# An antibody Fv against tRNA-Val4

A glutamate on an exposed strand marked this site, offering its backbone to the antibody for hydrogen bonding. Around it lay more acidic residues, interspersed with aromatic rings. The target was the protein annotated as tRNA-Val4 from Cerasibacillus terrae. All structures and binding effects here were predicted by a model, and experiments might show something different.

Target sequence: MKYPYSFKRGPHGFLMIELPKEIELFSDFIEQIALEERVDEFVDIIDKVIDGTHDEYEIFFNAPTVVIKPDFTTVFNEFLIDPPFEQTIETKEFRKLILIWKEKLPERSPNR

Starting Fv: VH: QVQLTESGPGLVAPSQSLSITCTVSGFSVNSHAMHWVRQPPGKGLEWLVVIRGRDKKYYNSALKSRLSISKDNSKSQVFLKMNSLQTDDTAMYYCARGFFMDYWGQGTTLTVSS VL: DIELTQSPATLSVTPGDSVSLSCRASQSISMRLHWYQQKSHESPRLLIKYASTLESGIPSRFSGSGSGTDFTLSINSVETEDFGMYFCQQVGGFPFTFGGGTKLEIK

The two are predicted to dock like this:
Amino acid sequence: MKYPYSFKRGPHGFLMIELPKEIELFSDFIEQIALEERVDEFVDIIDKVIDGTHDEYEIFFNAPTVVIKPDFTTVFNEFLIDPPFEQTIETKEFRKLILIWKEKLPERSPNR
Amino acid sequence: QVQLTESGPGLVAPSQSLSITCTVSGFSVNSHAMHWVRQPPGKGLEWLVVIRGRDKKYYNSALKSRLSISKDNSKSQVFLKMNSLQTDDTAMYYCARGFFMDYWGQGTTLTVSS
Amino acid sequence: DIELTQSPATLSVTPGDSVSLSCRASQSISMRLHWYQQKSHESPRLLIKYASTLESGIPSRFSGSGSGTDFTLSINSVETEDFGMYFCQQVGGFPFTFGGGTKLEIK
């Protein structure tokens, strides 16, 4: 993984991923993923964009959206008040982040 | 090679229903948000509805009770239905791709007249 | 619904002039404002995202500025191909809305 990352609990006890400033908006999208099968679905989509089956693919998650292109993926969030409104990561690195998050899914929800 | 093409009835009587189809090529209707926008003759653009994600739909507030949107990925089509047509529903109807509406069809004209 | 008011309704200019088009929102939308061009008998074309981000393939003579409620589209040295309608669109909340448009026409 090219970018450093760490994990913490938010104020409601859900797992959060901390990312460097240049890609921190991707945490908004990644943190919405609650199920392993959704990760598998997104990895399949990413792979189809990389291999040219799709020219690009837009994945919307209630607020954050990613637009996946072969080389680069852009995230934006409709509800952000202040810039930056978009950030970009290498698509291969986005794929790695999604898989890193998959490994943490058993710990996502707070223990009550 | 992204293309969007609208097709519809052209002329419809008042009180009837509109059904228009957006046929796409070069992409999957599941890969992007899909919008409908209309433009009355000589007037501005009016956003109608979007379908995005799995099946999330957002509607123009004034028209919500008369609008429905659906899609069929196996046919590469998005459908707009509007009930209870009136003469002021006469317009060019466009479909557009993506959150940023960066690709548009050429539009199809609907005339509502007796 | 968020209303957008565009002014002026019409701008008559000579090629080579520089112009500014105004769009005002009825409430703050931060920078969630897009600009579109529509030439006669054509579909709209996206020019500017998020008030100031130039869309790929759009000439650099186009630029956007503004935040909150007041937004401006600027064209440096208007070319003959630039004549047509310009619309702003807010994406700060559903339903999305368009301004009434500004017509850029040859003097």
């Amino acid at each position: 993984m090219k970018y450093p990352y760490s994990f913490k609990r938010g104020p409601h006890g859900f797992l959060m991923i901390e990312l460097p400033k240049e890609i921190e908006l991707f945490s908004d999208f990644i943190e919405q993923i609650a199920l392993e099968e959704r990760v598998d679905e997104f990895v399949d989509i990413i792979d189809k964009v990389i291999d040219g089956t799709h020219d690009e693919y837009e994945i919307f998650f209630n607020a954050p959206t990613v637009v996946i292109k072969p080389d680069f993926t852009t995230v934006f969030n409709e509800f952000l008040i202040d810039p930056p409104f978009e950030q970009t990561i290498e698509t291969k690195e986005f794929r790695k982040l999604i898989l890193i998050w998959k490994e943490k899914l058993p710990e996502r929800s707070p223990n009550r | 090679q992204v293309q969007l093409t609208e097709s519809g009835p052209g002329l419809v009587a008042p009180s009837q229903s509109l059904s228009i189809t957006c046929t796409v090529s070069g992409f999957s209707v599941n890969s992007h948000a899909m919008h409908w926008v209309r433009q009355p003759p000589g007037k501005g653009l009016e956003w109608l509805v979007v379908i995005r994600g799995r099946d999330k739909k957002y509607y123009n507030s004034a028209l919500k009770s008369r609008l429905s949107i659906s899609k069929d990925n196996s046919k590469s089509q998005v459908f707009l239905k509007m009930n209870s047509l009136q003469t002021d529903d006469t317009a060019m109807y466009y479909c557009a791709r993506g959150f940023f509406m960066d690709y548009w069809g050429q539009g199809t004209t609907l005339t509502v007249s007796s | 619904d968020i209303e957008l008011t565009q002014s002026p309704a019409t701008l008559s200019v000579t090629p080579g002039d520089s112009v500014s088009l105004s769009c005002r929102a009825s409430q703050s939308i931060s920078m969630r404002l897009h600009w579109y061009q529509q030439k006669s008998h054509e579909s709209p074309r996206l020019l500017i995202k998020y008030a100031s981000t130039l869309e790929s393939g759009i000439p650099s003579r186009f630029s956007g500025s503004g935040s909150g409620t007041d937004f401006t589209l600027s064209i440096n040295s208007v070319e003959t191909e630039d004549f047509g309608m310009y619309f702003c669109q807010q994406v700060g909340g559903f339903p999305f809305t368009f301004g009434g448009g500004t017509k850029l026409e040859i003097k």

Binder residues are marked HC (heavy chain) or LC (light chain), and unmarked residues belong to the target. Numbering is sequential along each chain and follows no antibody scheme.

At the start, HC Ser31, HC Ala33 and HC Phe99 made backbone hydrogen bonds to that glutamate, Glu58. HC Arg97 formed salt bridges with Asp55 and Glu56, and HC Arg52 with Glu78, while the light chain lay along the loop from Asn77 to Glu86. Each design was made from the best so far, the incumbent, and compared with it.

## The Glu58 strand and the loop around Ile81

HC Phe100Pro/LC Ser30Val ranked far lower than the starting design. HC Phe100, in CDR-H3, had rested against Phe76, and LC Ser30, in CDR-L1, had hydrogen-bonded to the Ile81 backbone. The variant could not be placed reliably on the target. The missing ring, the missing hydroxyl or proline's constraint on the loop could each have been responsible.

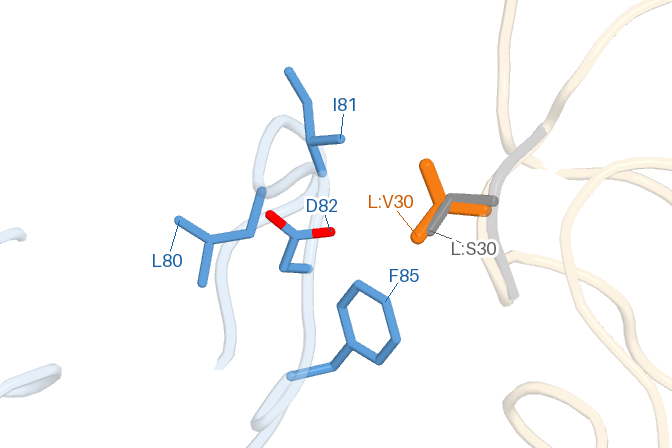
LC Ser30Val is laid onto the earlier pose near Ile81 and Phe85, with the old side chain gray, the new one orange and target residues blue. Throughout, dashed lines are the polar contacts of just the one model drawn; a bond that most other predictions lack is treated as absent in the text.

HC Ser31Val, in CDR-H1, was predicted to bind far more weakly. The serine had lain against Tyr57 while its backbone paired with that of Glu58, and valine left no dependable pose. A side chain branched so near the backbone may have hindered that close approach.

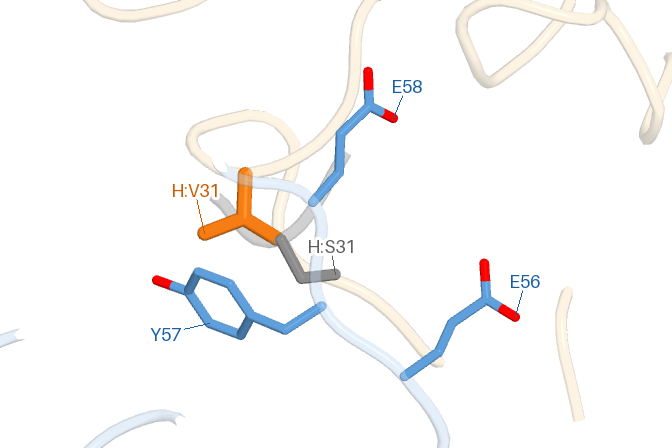
HC Ser31Val is shown with Glu56, Tyr57 and Glu58.

HC Ser31Gly/HC Phe99Ile/LC Arg32Lys came out ahead in the prediction and became the incumbent. Glycine kept the backbone pairing with Glu58 but gave up Tyr57. Isoleucine, in CDR-H3, retained only the Phe76 contact. In CDR-L1, lysine reduced arginine's broad hold on the target loop to a hydrogen bond with the Glu78 backbone. Elsewhere, HC Arg52 gained a salt bridge to Glu58, HC His32 moved its hydrogen bond to the Glu56 backbone, and LC Lys49 lost its bridge to Glu86. The contacts did not readily explain the gain, and no single substitution could be credited.

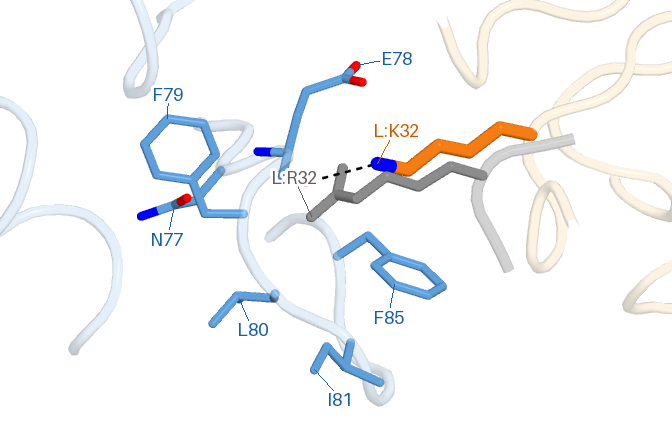
LC Arg32Lys is shown beside the target's Asn77 to Ile81 stretch and Phe85.

HC Ser28Arg/HC Lys56Pro gave a predicted loss. Arginine settled against His54 and Tyr57, which the CDR-H1 serine had only grazed, and proline preserved the CDR-H2 contact with Phe60. The added contact therefore did not make a better design. Proline may have strained its loop, although the substitutions were not separated.

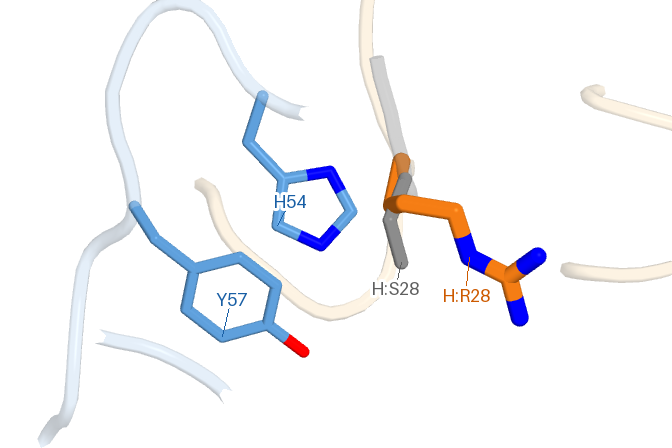
HC Ser28Arg is shown with His54 and Tyr57.

HC Gly31Ser/HC Arg52Asn was computed to be strongly unfavorable. The glycine had paired with the Glu58 backbone, while the CDR-H2 arginine had bridged to Glu58 and leaned on Phe60. No trustworthy complex emerged. Since the starting design had accommodated HC Ser31, the likelier cause was asparagine, which lacks arginine's reach and charge.

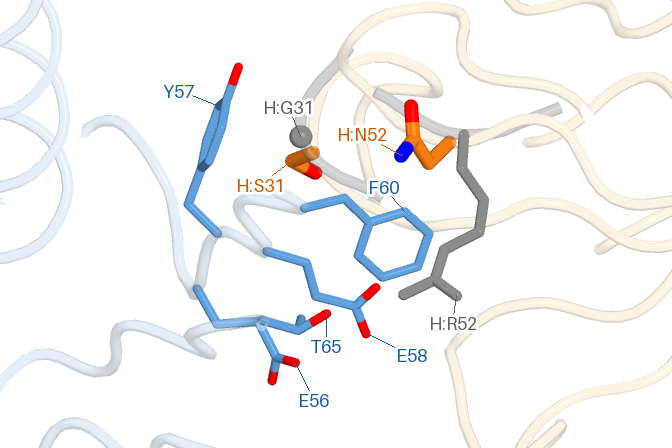
HC Gly31Ser/HC Arg52Asn is shown near Tyr57, Glu58, Phe60 and Thr65.

HC Gly26Ser/LC Ser30Arg ranked about level with the incumbent and was not carried forward. HC position 26 stayed at the fringe of Asp55. LC Ser30 by then only brushed Ile81 and Phe85, whereas arginine lay against Ile81 and bonded to its backbone. The cost of ordering a long, flexible side chain may have offset those contacts.

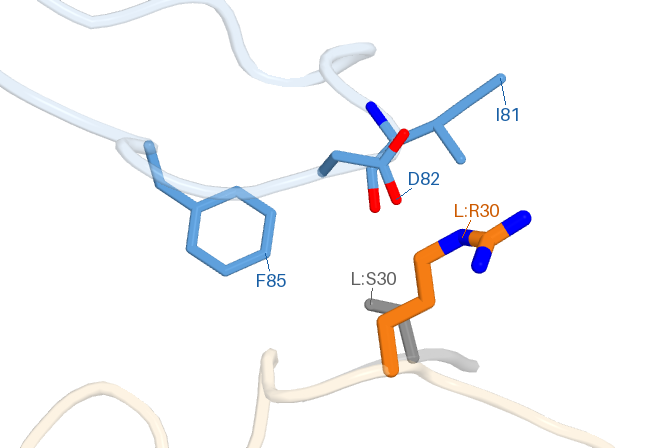
LC Ser30Arg is shown with Ile81, Asp82 and Phe85.

HC Gly31Ser/HC Arg52Pro/HC Phe100Ile produced a large predicted loss. The replaced residues had engaged Glu58, Phe60 and Phe76, and the new pose was too uncertain to interpret. Removal of the arginine was again a plausible cause, but all three heavy-chain CDRs had changed together.

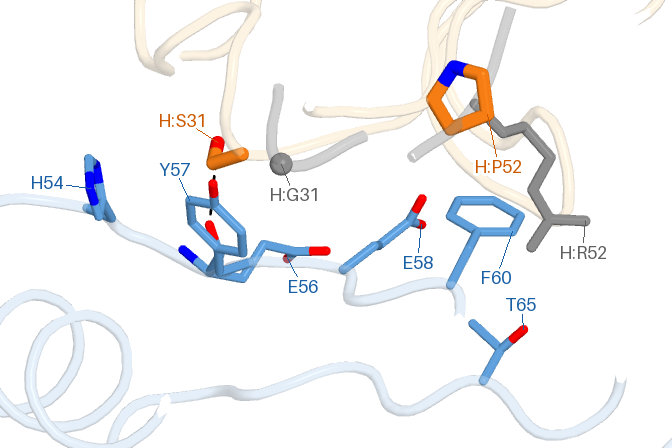
HC Gly31Ser/HC Arg52Pro is shown near Tyr57, Glu58, Phe60 and Thr65.

## The surface around Phe76 and Glu78

HC Ile99Phe was predicted to bind more tightly and became the incumbent. Both side chains touched Phe76, but the restored ring probably fitted its aromatic neighbor better. HC Arg52 also gained a hydrogen bond to Thr65, while HC Ala33 lost its backbone bond to Glu58. This reversion suggested that the earlier triple substitution had advanced despite its isoleucine.

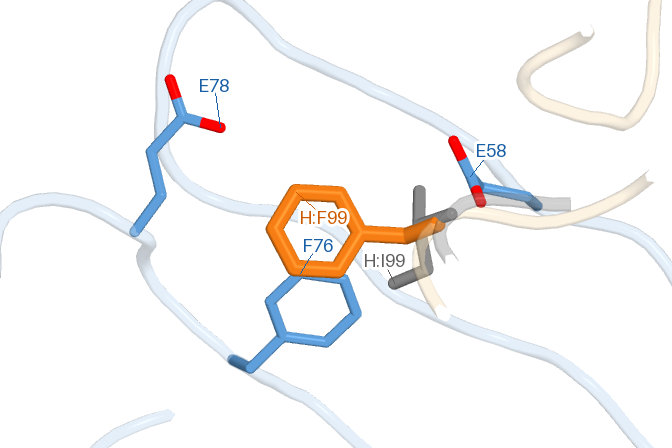
HC Ile99Phe is shown with Glu58, Phe76 and Glu78.

HC Phe100His/LC Phe94Trp ranked higher, and both substitutions were kept. Histidine exchanged packing against Phe76 for a hydrogen bond to Glu86. In CDR-L3, tryptophan hydrogen-bonded to Glu78, which phenylalanine had scarcely reached, and HC Phe99 gained contact with Glu78 too. Each new ring carried an NH donor suited to a carboxylate, a plausible source of the gain, though their separate shares were unknown.

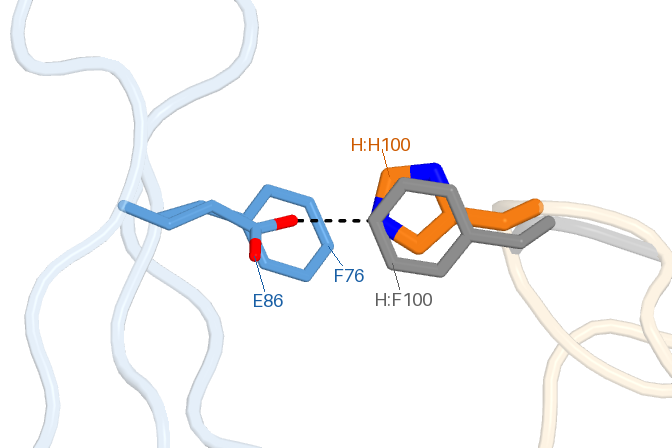
HC Phe100His is shown with Phe76 and Glu86.

## The stretch from Asp55 to Phe60

HC Arg52Thr/HC Arg54Tyr came out far behind in the prediction. Tyrosine replaced a positive charge near Arg38 with a hydrogen bond to it, and lay against both Arg38 and Phe60. Threonine still touched Phe60 but lost the Thr65 hydrogen bond and the Glu78 salt bridge. Neighboring contacts also shifted, with HC Lys56 leaving Phe60 and HC Phe99 leaving Glu78. Losing HC Arg52 probably outweighed anything the tyrosine offered.

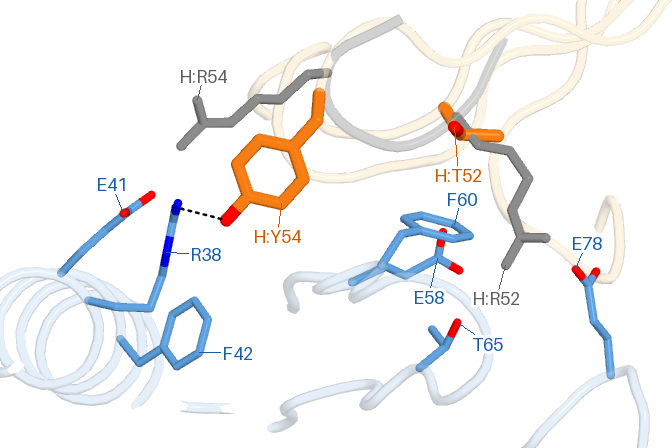
HC Arg52Thr/HC Arg54Tyr is shown near Arg38, Phe60, Thr65 and Glu78.

HC Arg97Phe was predicted to bind far more weakly. From the base of CDR-H3, the arginine had paired with Asp55 and Glu56, and without it the Fv found no convincing placement. A neutral ring could not balance those adjacent carboxylates, which likely explained the loss.

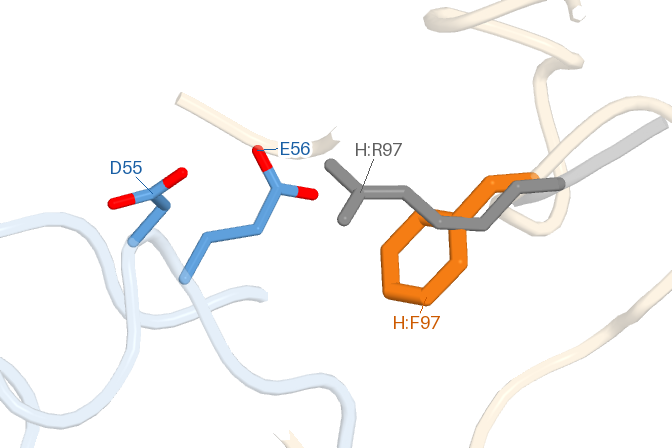
HC Arg97Phe is shown with Asp55 and Glu56.

HC Ser28Gly/HC Gly53Ile ranked far lower. The serine had only skimmed His54 and Tyr57, and the CDR-H2 glycine had been just as marginal at Phe60. These contacts did not explain why the pose became unreliable. Adding one glycine and removing another may have altered the loops' shapes.

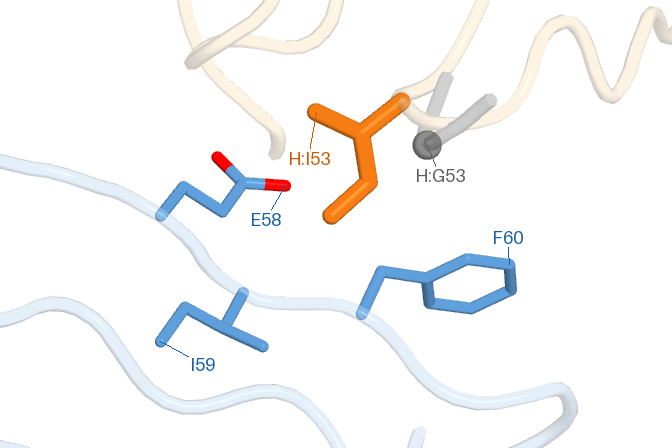
HC Gly53Ile is shown with Glu58, Ile59 and Phe60.

## The loop from Asn77 to Glu86

HC His100Ser/LC Lys32Arg was computed to be unfavorable. Serine lost histidine's hydrogen bond to Glu86 and made no lasting contact. Arginine kept the contacts that lysine had by then, with the Glu78 and Leu80 backbones and Phe85, and added a bond to the Asn77 backbone and packing against Glu78. Serine's short reach was the more visible defect, but arginine could not be cleared, since its removal had accompanied an earlier gain.

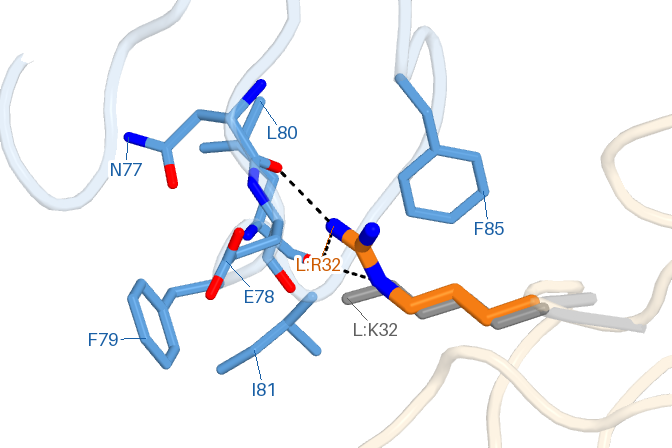
LC Lys32Arg is shown near Asn77, Glu78, Leu80 and Phe85.

LC Tyr50Ile, in CDR-L2, brought a predicted loss. Tyrosine had rested on Phe85 and Glu86, whereas isoleucine hardly reached Phe85. The bond from HC His100 to Glu86 also disappeared, suggesting that the broad ring helped position that glutamate for the other chain.

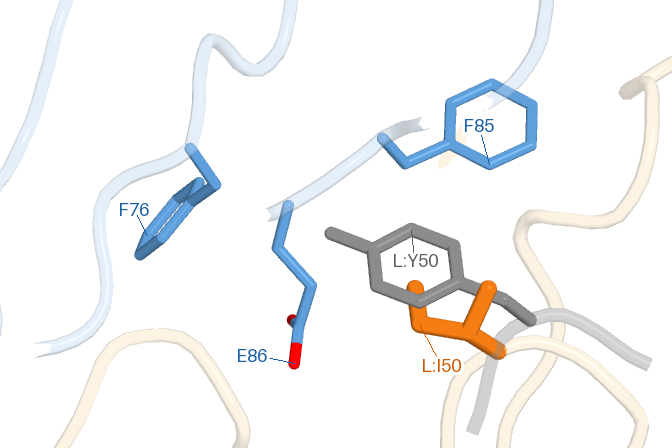
LC Tyr50Ile is shown with Phe76, Phe85 and Glu86.

## The central strand and the rim of the site

HC Ala33Leu, in CDR-H1, was computed to be strongly unfavorable. Both residues made only glancing contact with Glu58, and HC Asp102 no longer sat close to the like-charged Glu56, which should have helped. The contacts left the result unexplained, though leucine may have crowded the surrounding antibody loops.

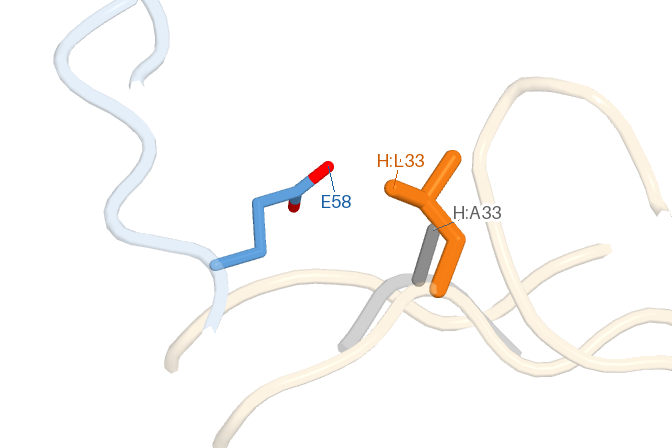
HC Ala33Leu is shown with Glu58.

HC Arg52Tyr/LC Met31Phe/LC Lys49Asn came out far behind in the prediction. HC Arg52 had engaged Phe60, Thr65 and Glu78, while LC Met31 and the framework residue LC Lys49 had only brushed Phe85 and Glu86, respectively. No reliable pose remained. Loss of the arginine was the leading suspect, as in the other designs that replaced it.

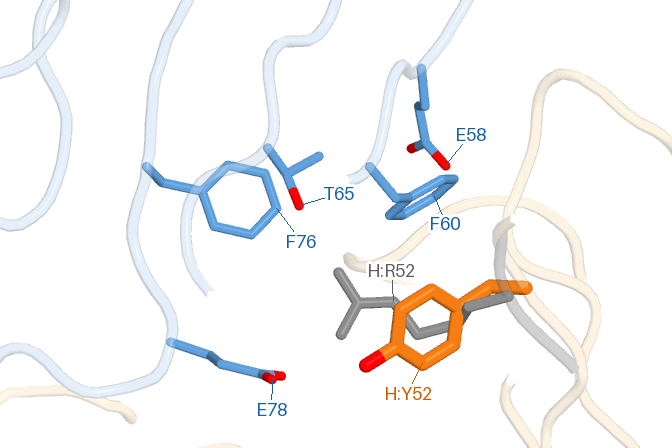
HC Arg52Tyr is shown near Glu58, Phe60, Thr65 and Glu78.

HC Lys56Asn/HC Asp102Thr/LC Met31Lys gave a predicted gain and became the incumbent. Asparagine maintained the Phe60 contact, and the new CDR-L1 lysine, like methionine, only grazed Phe85. Threonine, in CDR-H3, made no steady contact but removed a negative charge beside Glu56. HC Phe99 regained its backbone bond to Glu58, while HC Arg52 lost its bond to Thr65. Relief of repulsion was a reasonable explanation, although no design isolated it.

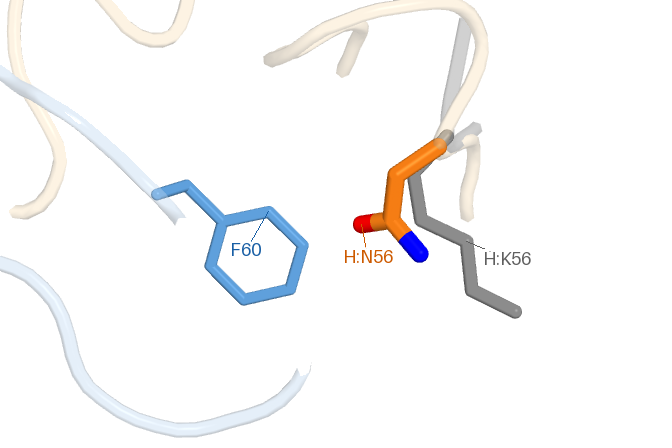
HC Lys56Asn is shown with Phe60.

## The interface as a whole

That design was the best overall and ranked far higher than the start, with a confidently predicted interface. It carried HC Ser31Gly/HC Lys56Asn/HC Phe100His/HC Asp102Thr and LC Met31Lys/LC Arg32Lys/LC Phe94Trp.

Final Fv: VH: QVQLTESGPGLVAPSQSLSITCTVSGFSVNGHAMHWVRQPPGKGLEWLVVIRGRDNKYYNSALKSRLSISKDNSKSQVFLKMNSLQTDDTAMYYCARGFHMTYWGQGTTLTVSS VL: DIELTQSPATLSVTPGDSVSLSCRASQSISKKLHWYQQKSHESPRLLIKYASTLESGIPSRFSGSGSGTDFTLSINSVETEDFGMYFCQQVGGWPFTFGGGTKLEIK

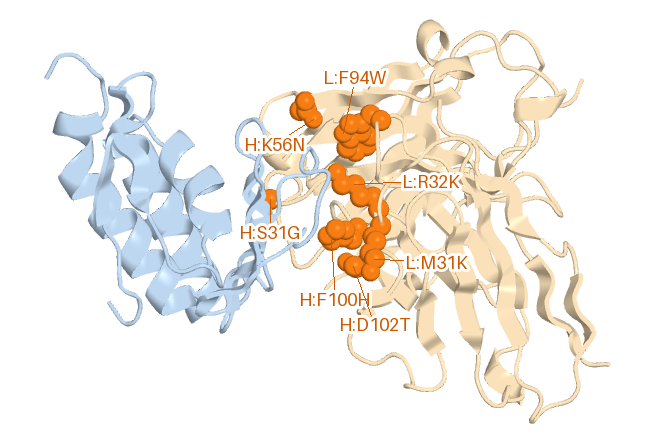
The final complex is shown with the target pale blue, the binder pale orange and the side chains that differ from the start as orange spheres.

The predictions favored positive charges and hydrogen-bond donors placed at the target's carboxylates. HC Arg97 served Asp55 and Glu56, and HC Arg52 served Glu78. Every design lacking either ranked far lower, although HC Arg52 was never changed alone. Ring donors at HC His100 and LC Trp94 were favored as a pair, meeting Glu86 and Glu78. In the final model, LC Lys49 also bridged to Glu86, LC Lys32 held the target loop's backbone, and HC position 102 was neutral.

The predictions also favored aromatic rings at HC Phe99, against Phe76, and at LC Tyr50, against Phe85 and Glu86, with small residues at HC positions 31 and 33, where the backbone met Glu58. They argued against bulk beside that strand, aliphatic replacements for those rings and, less certainly, prolines in the contacting loops. Extra contacts at the rim did not by themselves signal tighter predicted binding.